Interviewer: The target is an archaeal acylphosphatase: MVSKKIIVSGRVQGVFYRRFVYNYAIKLGLKGYVKNLVNGDVEIVVQGETSKINELIKECRKGPNGAYVENIELSEFEEKVFASFEIRY

The starting antibody Fv, numbered sequentially along each chain, is: VH: EVQLVESGGGLVQPGGSLRLSCAASGFTFGYSYDHWVRQAPGKGLEWVARISFNYGSPRYADSVKGRFTISADTSKNTAYLQMNSLRAEDTAVYYCARKVFGSSPNNPRFDYWGQGTLVTVSS VL: DIQMTQSPSSLSASVGDRVTITCRASQDIDPVLSDFVAWYQQKPGKAPKLLIYWVDNLESGVPSRFSGSGSGTDFTLTISSLQPEDFATYYCQQNYNGSYTFGQGTKVEIK

A model of the two together, with the target as the first chain:
């Protein structure tokens, strides 16, 4: 099992992006969270199978209708155990 | 009609400073990112920096970190590139490029480019 | 850091020719990141113009003779039937992981 931190920039706040990520993460059986950052980016932390995390990242690049992804940064995330996937505020 | 106009280029000594401006007219921004891309004479393109007009959040190429500062003034629809501690390898035409987001479709692109402004760093 | 290397650095062709330009990343890109590749056209004295984004998507207003392909570390721009206005320099660009790296360029000249 792997944990990744994903930072998404672009038109990604106020366009239902967090709900979009949440819905896909639940479908893929992933754990972690998604939240808006003060700088306009969206932070996603995901834990699960590498292949499922890769599927989520591909959907994150598309985003929902009305979103526009300018860049994605991937990094390793320190190991924490997540019981669920949640939207953080 | 959308126009981007760069200004502030010129001749400067090594170690000197210049401030570039990119003024935009002819459109209303929803969301946009300003990028600076440079091209040394006879060479290819090199990305330099970008900033969001909505959020700030500047990013820089490694070659300019700590020397260049990008900023934006939404009231003037203008982005700036403050260039300090200039070196000979900073000699280039500097292009301003603006990414503008529509409500649809979702596609990443540089939609508008300025004409470029020449910066020459020479003793 | 990932660098993008184009080949050839220049080529000569005639109107009507099929032209291909390749771009290679300096190391294997994570498969999920490989889709953040774009192609730009630049004519002398002009600013660059976006042609292709996300490997194979045509920008609005770009003629259909332009196409892109690739995955992993290898990406290709193809012009199926070269036109007089296509003589220019072409750049690939990767746009992910916090950076925006251009290839060194490929000049397409009249034979």
């Amino acid at each position: 099992m792997v944990s990744k931190k994903i930072i998404v920039s672009g038109r990604v706040q106020g366009v239902f992006y967090r709900r979009f990520v949440y819905n896909y993460a639940i479908k893929l059986g992933l754990k972690g969270y998604v939240k808006n950052l003060v700088n306009g980016d969206v932070e996603i932390v995901v834990q699960g199978e590498t292949s499922k995390i890769n599927e989520l990242i591909k959907e994150c690049r598309k985003g929902p209708n009305g979103a526009y992804v300018e860049n994605i940064e991937l990094s390793e995330f320190e190991e924490k155990v997540f019981a669920s996937f949640e939207i953080r505020y | 009609e959308v126009q981007l106009v760069e200004s502030g280029g010129g001749l400067v000594q090594p170690g000197g400073s210049l401030r570039l401006s990119c003024a935009a007219s002819g459109f209303t921004f929803g969301y946009s990112y300003d990028h600076w891309v440079r091209q040394a004479p006879g060479k290819g393109l090199e990305w330099v920096a970008r900033i969001s007009f909505n959020y700030g959040s500047p990013r820089y190429a490694d070659s300019v970190k700590g020397r260049f500062t990008i900023s934006a003034d939404t009231s003037k629809n203008t982005a700036y590139l403050q260039m300090n501690s200039l070196r000979a390898e900073d000699t280039a035409v500097y292009y301003c490029a603006r990414k503008v987001f529509g409500s649809s479709p979702n596609n990443p692109r540089f939609d508008y480019w300025g004409q470029g402004t020449l910066v020459t760093v020479s003793s | 850091d990932i660098q993008m290397t184009q080949s050839p650095s220049s080529l000569s062709a005639s109107v009507g020719d099929r032209v291909t330009i390749t771009c290679r990343a300096s190391q294997d890109i994570d498969p999920v990141l490989s889709d953040f590749v774009a192609w730009y056209q630049q004519k002398p004295g002009k600013a660059p113009k976006l042609l292709i984004y996300w490997v194979d998507n045509l920008e609005s207003g770009v003629p259909s003779r332009f196409s892109g392909s690739g995955s992993g570390t290898d990406f290709t721009l193809t012009i199926s039937s070269l036109q007089p206005e296509d003589f220019a320099t072409y750049y690939c660009q990767q746009n992910y992981n916090g950076s925006y790296t251009f290839g060194q360029g490929t000049k397409v000249e009249i034979k």

Designer: Every structure and binding outcome here is computed, and none has been measured.

Interviewer: In the first trial, is heavy p.Arg109Lys a stronger binder than the starting design?

Designer: No, it is predicted to be equivalent. In CDR-H3, arginine only grazes target Tyr68, while lysine rests against it. Both are long and positive, which may make them interchangeable here. The starting design remains the baseline.

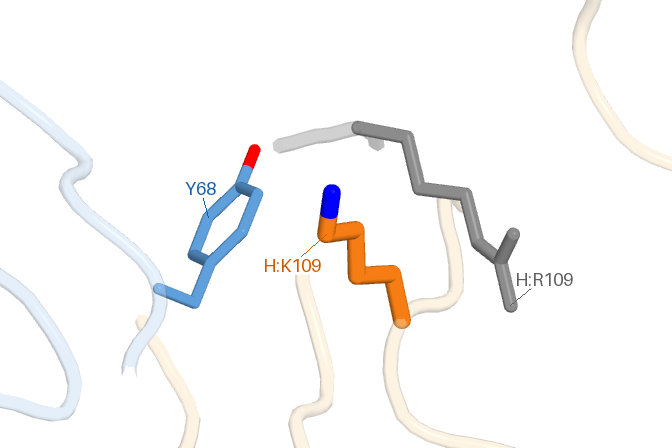
Heavy p.Arg109Lys beside target Tyr68, with the old side chain in gray overlaid on the new pose, the new one in orange and the target in blue. In every panel, a dashed line is a polar contact in that particular model; the text follows the consensus of the predictions, so the two can differ.

Interviewer: Would heavy p.Arg59Gly leave binding unaffected?

Designer: Yes, predicted binding is essentially unaffected, and the baseline stays. This CDR-H2 arginine forms salt bridges with target Asp41 and Glu73, whereas glycine makes no lasting contact. Perhaps the bridges gain little over interactions with water.

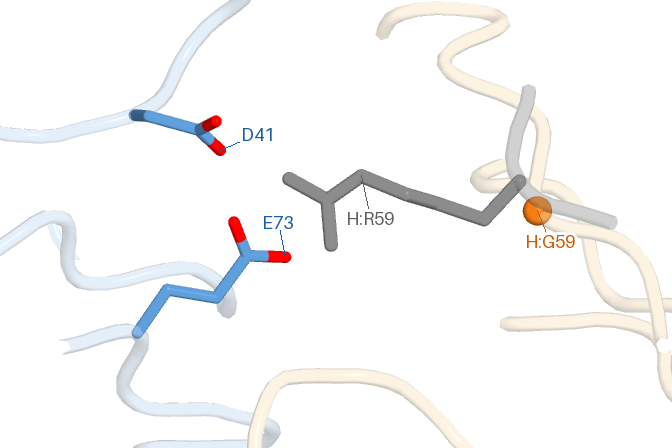
Heavy p.Arg59Gly with target Asp41 and Glu73.

Interviewer: Pick the word for heavy p.Lys99Gln together with light p.Tyr100Val: stronger or weaker?

Designer: Far weaker, by prediction. Both original residues hold target Glu70, heavy Lys99 through a salt bridge from CDR-H3, and light Tyr100 through a hydrogen bond and packing from CDR-L3. The variant cannot be placed reliably, and this trial alone cannot divide the blame.

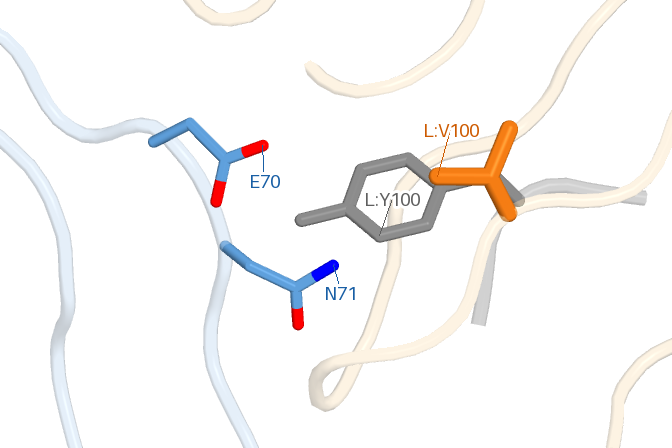
Light p.Tyr100Val, overlaid on the earlier pose, with target Glu70 and Asn71.

Interviewer: Does light p.Phe36Tyr improve complementarity at the interface?

Designer: No, predicted binding worsens. The CDR-L1 phenylalanine lies against target Arg61 and Ile72. An added hydroxyl may lack room or a partner there, though the variant's pose is too uncertain to tell.

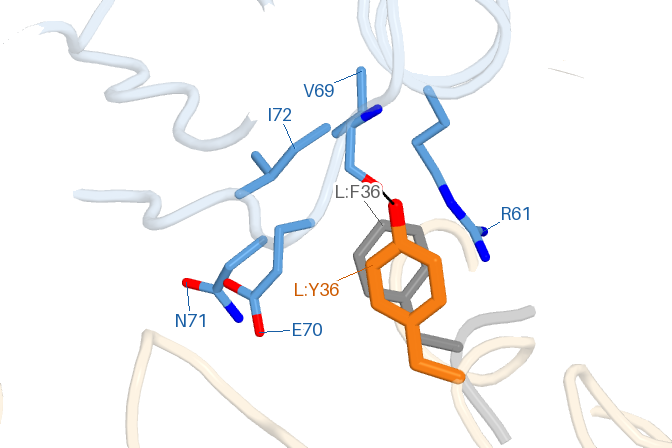
Light p.Phe36Tyr with target Arg61 and Val69 through Ile72.

Interviewer: Does light p.Tyr100Val alone undermine what the baseline does well?

Designer: Yes, it undermines predicted binding and leaves no dependable pose. Valine has neither the reach nor the hydroxyl that tyrosine offers target Glu70. The drop is smaller than with the paired swaps, suggesting that heavy p.Lys99Gln adds harm there.

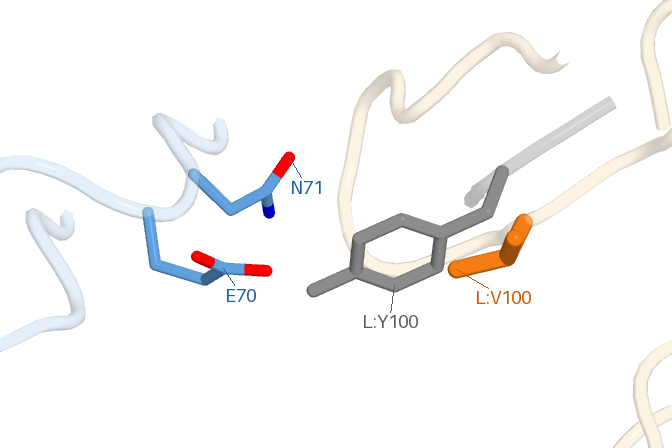
Light p.Tyr100Val with target Glu70 and Asn71.

Interviewer: Is it fair to say that heavy p.Phe101Pro with light p.Tyr100Asp outperforms the baseline?

Designer: No, it is predicted to underperform by a wide margin. Heavy Phe101, in CDR-H3, covers target Gly10, Arg11 and Tyr68. Proline could distort that loop, while aspartate could repel target Glu70. Neither effect is isolated, and the new contacts are unclear.

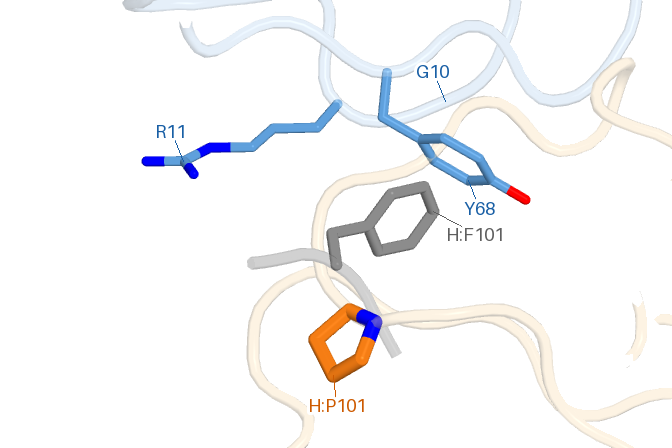
Heavy p.Phe101Pro, overlaid on the earlier pose, with target Gly10, Arg11 and Tyr68.

Interviewer: Is the heavy p.Phe101Lys variant a stronger binder than the baseline?

Designer: No, it is modelled as weaker, without a trustworthy pose. Lysine replaces a nonpolar ring with a positive charge near target Arg11, probably a poor trade.

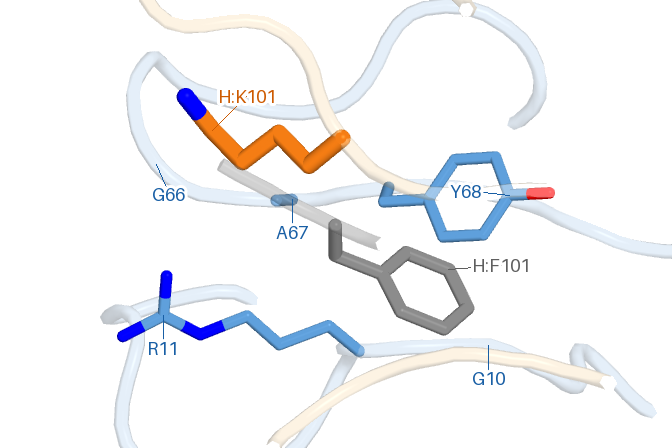
Heavy p.Phe101Lys with target Gly10, Arg11 and Gly66 through Tyr68.

Interviewer: Would heavy p.Phe101Tyr leave binding unaffected?

Designer: Yes, essentially, in the prediction. Tyrosine keeps the packing against target Tyr68 but gives up Gly10 and Arg11, while heavy Arg50 gains a hydrogen bond to target Ser9. These changes may cancel out. The baseline is still the starting design.

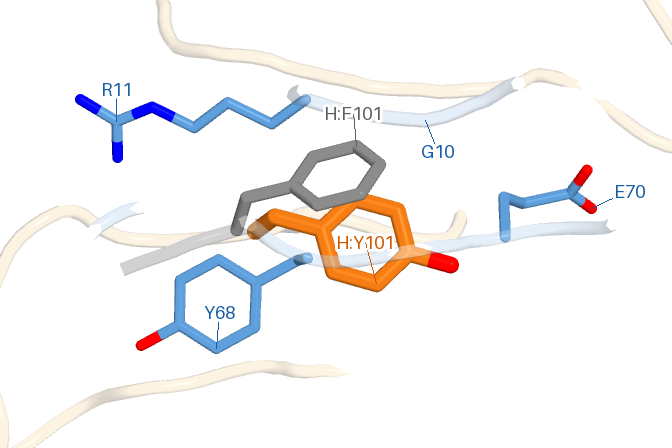
Heavy p.Phe101Tyr with target Gly10, Arg11, Tyr68 and Glu70.

Interviewer: Which word fits heavy p.Ser103Lys: stronger or weaker?

Designer: Stronger, as computed, so it joins the baseline. Both side chains at this CDR-H3 position merely brush target Arg11, which does not explain the gain. The benefit may be indirect, since light Tyr53 now meets target Tyr68 and light Trp54 meets target Val69.

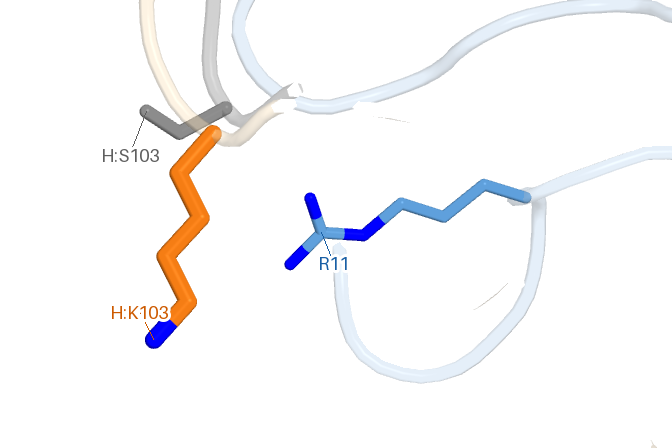
Heavy p.Ser103Lys with target Arg11.

Interviewer: Does light p.Gly98Asn improve the fit with the target?

Designer: No, modelled binding worsens, so glycine stays. In CDR-L3, asparagine keeps the backbone hydrogen bond to target Asn71 and adds a hydrogen bond to target Glu73. Light Asn97 also gains a backbone bond to target Asn71. But heavy Arg59 loses its bridge to target Glu73, and the new packing by light Tyr53 and Trp54 disappears. Since heavy Arg59 seems dispensable, the lost packing may matter more.

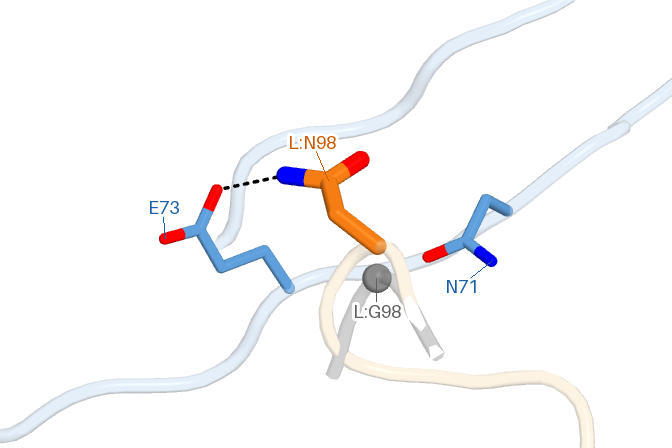
Light p.Gly98Asn with target Asn71 and Glu73.

Interviewer: Does heavy p.Lys99Thr undermine the baseline?

Designer: Yes, predicted binding falls, and lysine stays. Threonine trades the salt bridge with target Glu70 for packing against target Tyr68. Heavy His35, Gly102 and Arg109 lose hydrogen bonds to target Glu70, Arg11 and Tyr68, respectively. Heavy Arg50 picks up a bridge to target Glu70, and heavy Asn106 and light Asp30 add packing, but apparently too little to compensate.

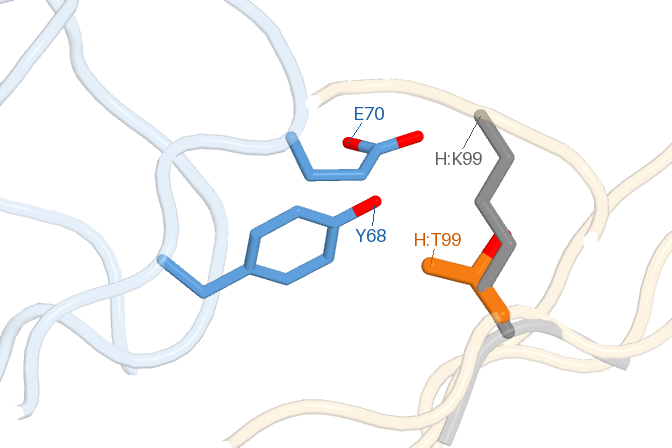
Heavy p.Lys99Thr with target Tyr68 and Glu70.

Interviewer: Is it fair to say that heavy p.Tyr31Phe with heavy p.Phe53Ile outperforms the baseline?

Designer: Yes, it is predicted to, and both swaps carry forward. Without its hydroxyl, the CDR-H1 ring at heavy 31 lies against target Gly10 as well as Arg11. Heavy 53, in CDR-H2, has no stable target contact before or after. Light Asn95 gains a hydrogen bond to target Asn71, while light Tyr53 leaves target Tyr68. Closer nonpolar packing is a plausible reason, but neither swap can be credited alone.

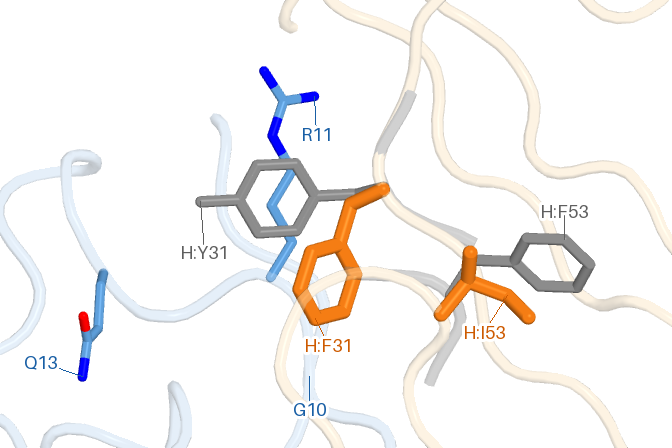
Heavy p.Tyr31Phe and heavy p.Phe53Ile with target Gly10, Arg11 and Gln13.

Interviewer: Does heavy p.Tyr33Asn make a stronger binder?

Designer: No, a far weaker one in the prediction, with no reliable placement. This CDR-H1 tyrosine hydrogen-bonds to the backbone of target Gly10 and presses against target Gly10 and Glu70. Asparagine is probably too short to do both jobs.

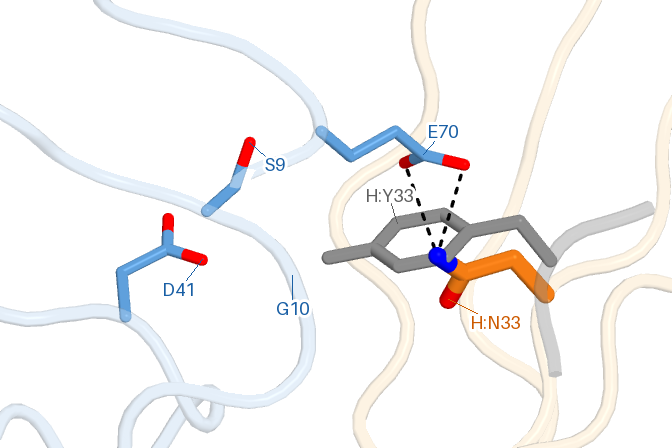
Heavy p.Tyr33Asn with target Ser9, Gly10, Asp41 and Glu70.

Interviewer: Would heavy p.Tyr33Asn combined with heavy p.Tyr55Phe leave the baseline's binding unaffected?

Designer: No, predicted binding drops sharply, so the baseline stands. Heavy Tyr55, in CDR-H2, rests on target Asn39 and Gly40. Phenylalanine might preserve that, but the pose is unresolved. Because heavy p.Tyr33Asn alone already costs so much, the second swap's effect is unknown.

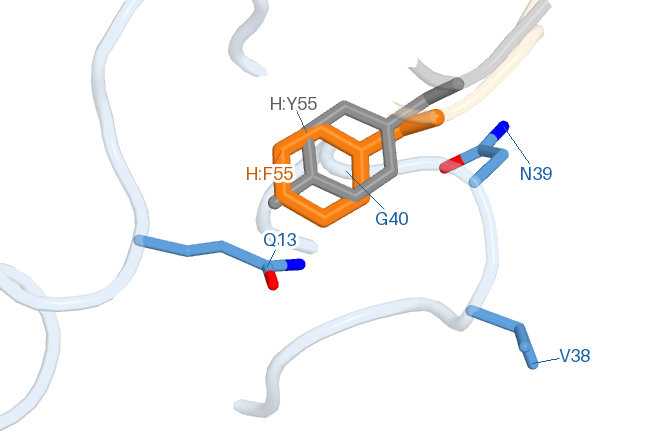
Heavy p.Tyr55Phe with target Gln13, Val38, Asn39 and Gly40.

Interviewer: Stronger or weaker for heavy p.Phe101Leu?

Designer: Stronger, by prediction, and it is kept. In this baseline, phenylalanine touches target Arg11 and Tyr68, whereas leucine nestles against target Gly10, Tyr68 and Glu70. Heavy Arg50, Lys103 and Asn107 gain hydrogen bonds to target Ser9, the Lys62 backbone and Arg11, respectively. Heavy Lys99 loses its packing and bridge with target Glu70, so that bridge appears not to be essential, and light Asn95 loses its bond to target Asn71. A smaller nonpolar side chain may let the loop settle better.

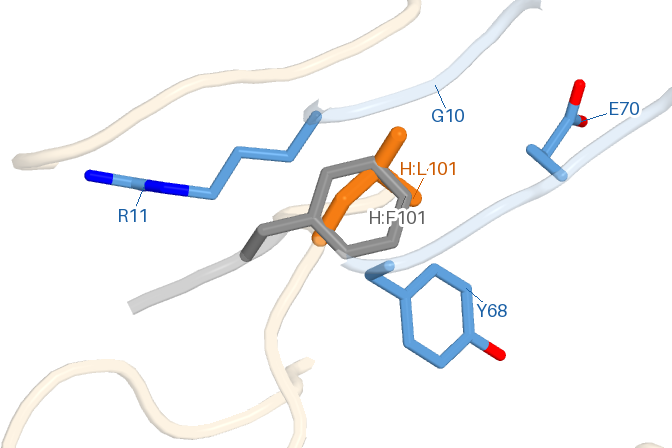
Heavy p.Phe101Leu with target Gly10, Arg11, Tyr68 and Glu70.

Interviewer: Which design is best overall?

Designer: The one carrying heavy p.Tyr31Phe, p.Phe53Ile, p.Phe101Leu and p.Ser103Lys. Its predicted binding is far better than the starting design's, with moderate confidence in the modelled interface.

Its sequence is: VH: EVQLVESGGGLVQPGGSLRLSCAASGFTFGFSYDHWVRQAPGKGLEWVARISINYGSPRYADSVKGRFTISADTSKNTAYLQMNSLRAEDTAVYYCARKVLGKSPNNPRFDYWGQGTLVTVSS VL: DIQMTQSPSSLSASVGDRVTITCRASQDIDPVLSDFVAWYQQKPGKAPKLLIYWVDNLESGVPSRFSGSGSGTDFTLTISSLQPEDFATYYCQQNYNGSYTFGQGTKVEIK

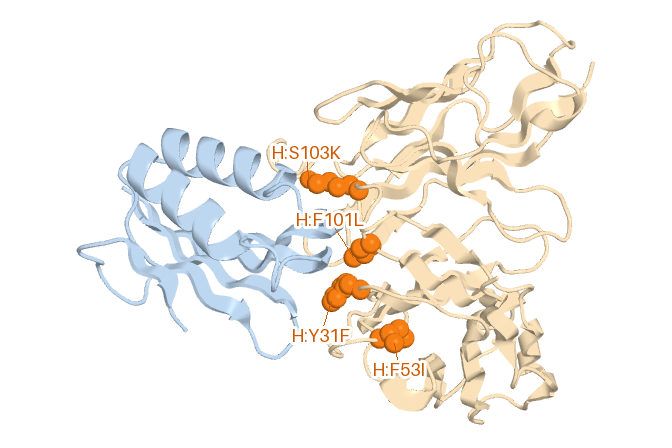
The whole final complex, with the target in pale blue, the binder in pale orange and the side chains that differ from the start as orange spheres.

Interviewer: What does this target want from a binder?

Designer: The predictions favor covering target Gly10 and Arg11, and the strand from target Tyr68 to Leu74. They favor tyrosine at heavy 33 and light 100, where it both packs and hydrogen-bonds, and phenylalanine over tyrosine at light 36, against target Arg61 and Ile72. Heavy 101 does best with leucine and tolerates the aromatic rings tried. Lysine is preferred at heavy 99 and at heavy 103, where it ultimately reaches the backbone of target Lys62 and Ala67. Heavy Phe31 and Ile53 are supported only as a pair.

The predictions argue against shortening those two tyrosines, putting lysine at heavy 101 or replacing light Gly98 with asparagine. They also caution against judging by one polar contact: heavy Arg59 gives up its salt bridges at no clear cost, while light Asn98 adds a hydrogen bond and fares worse.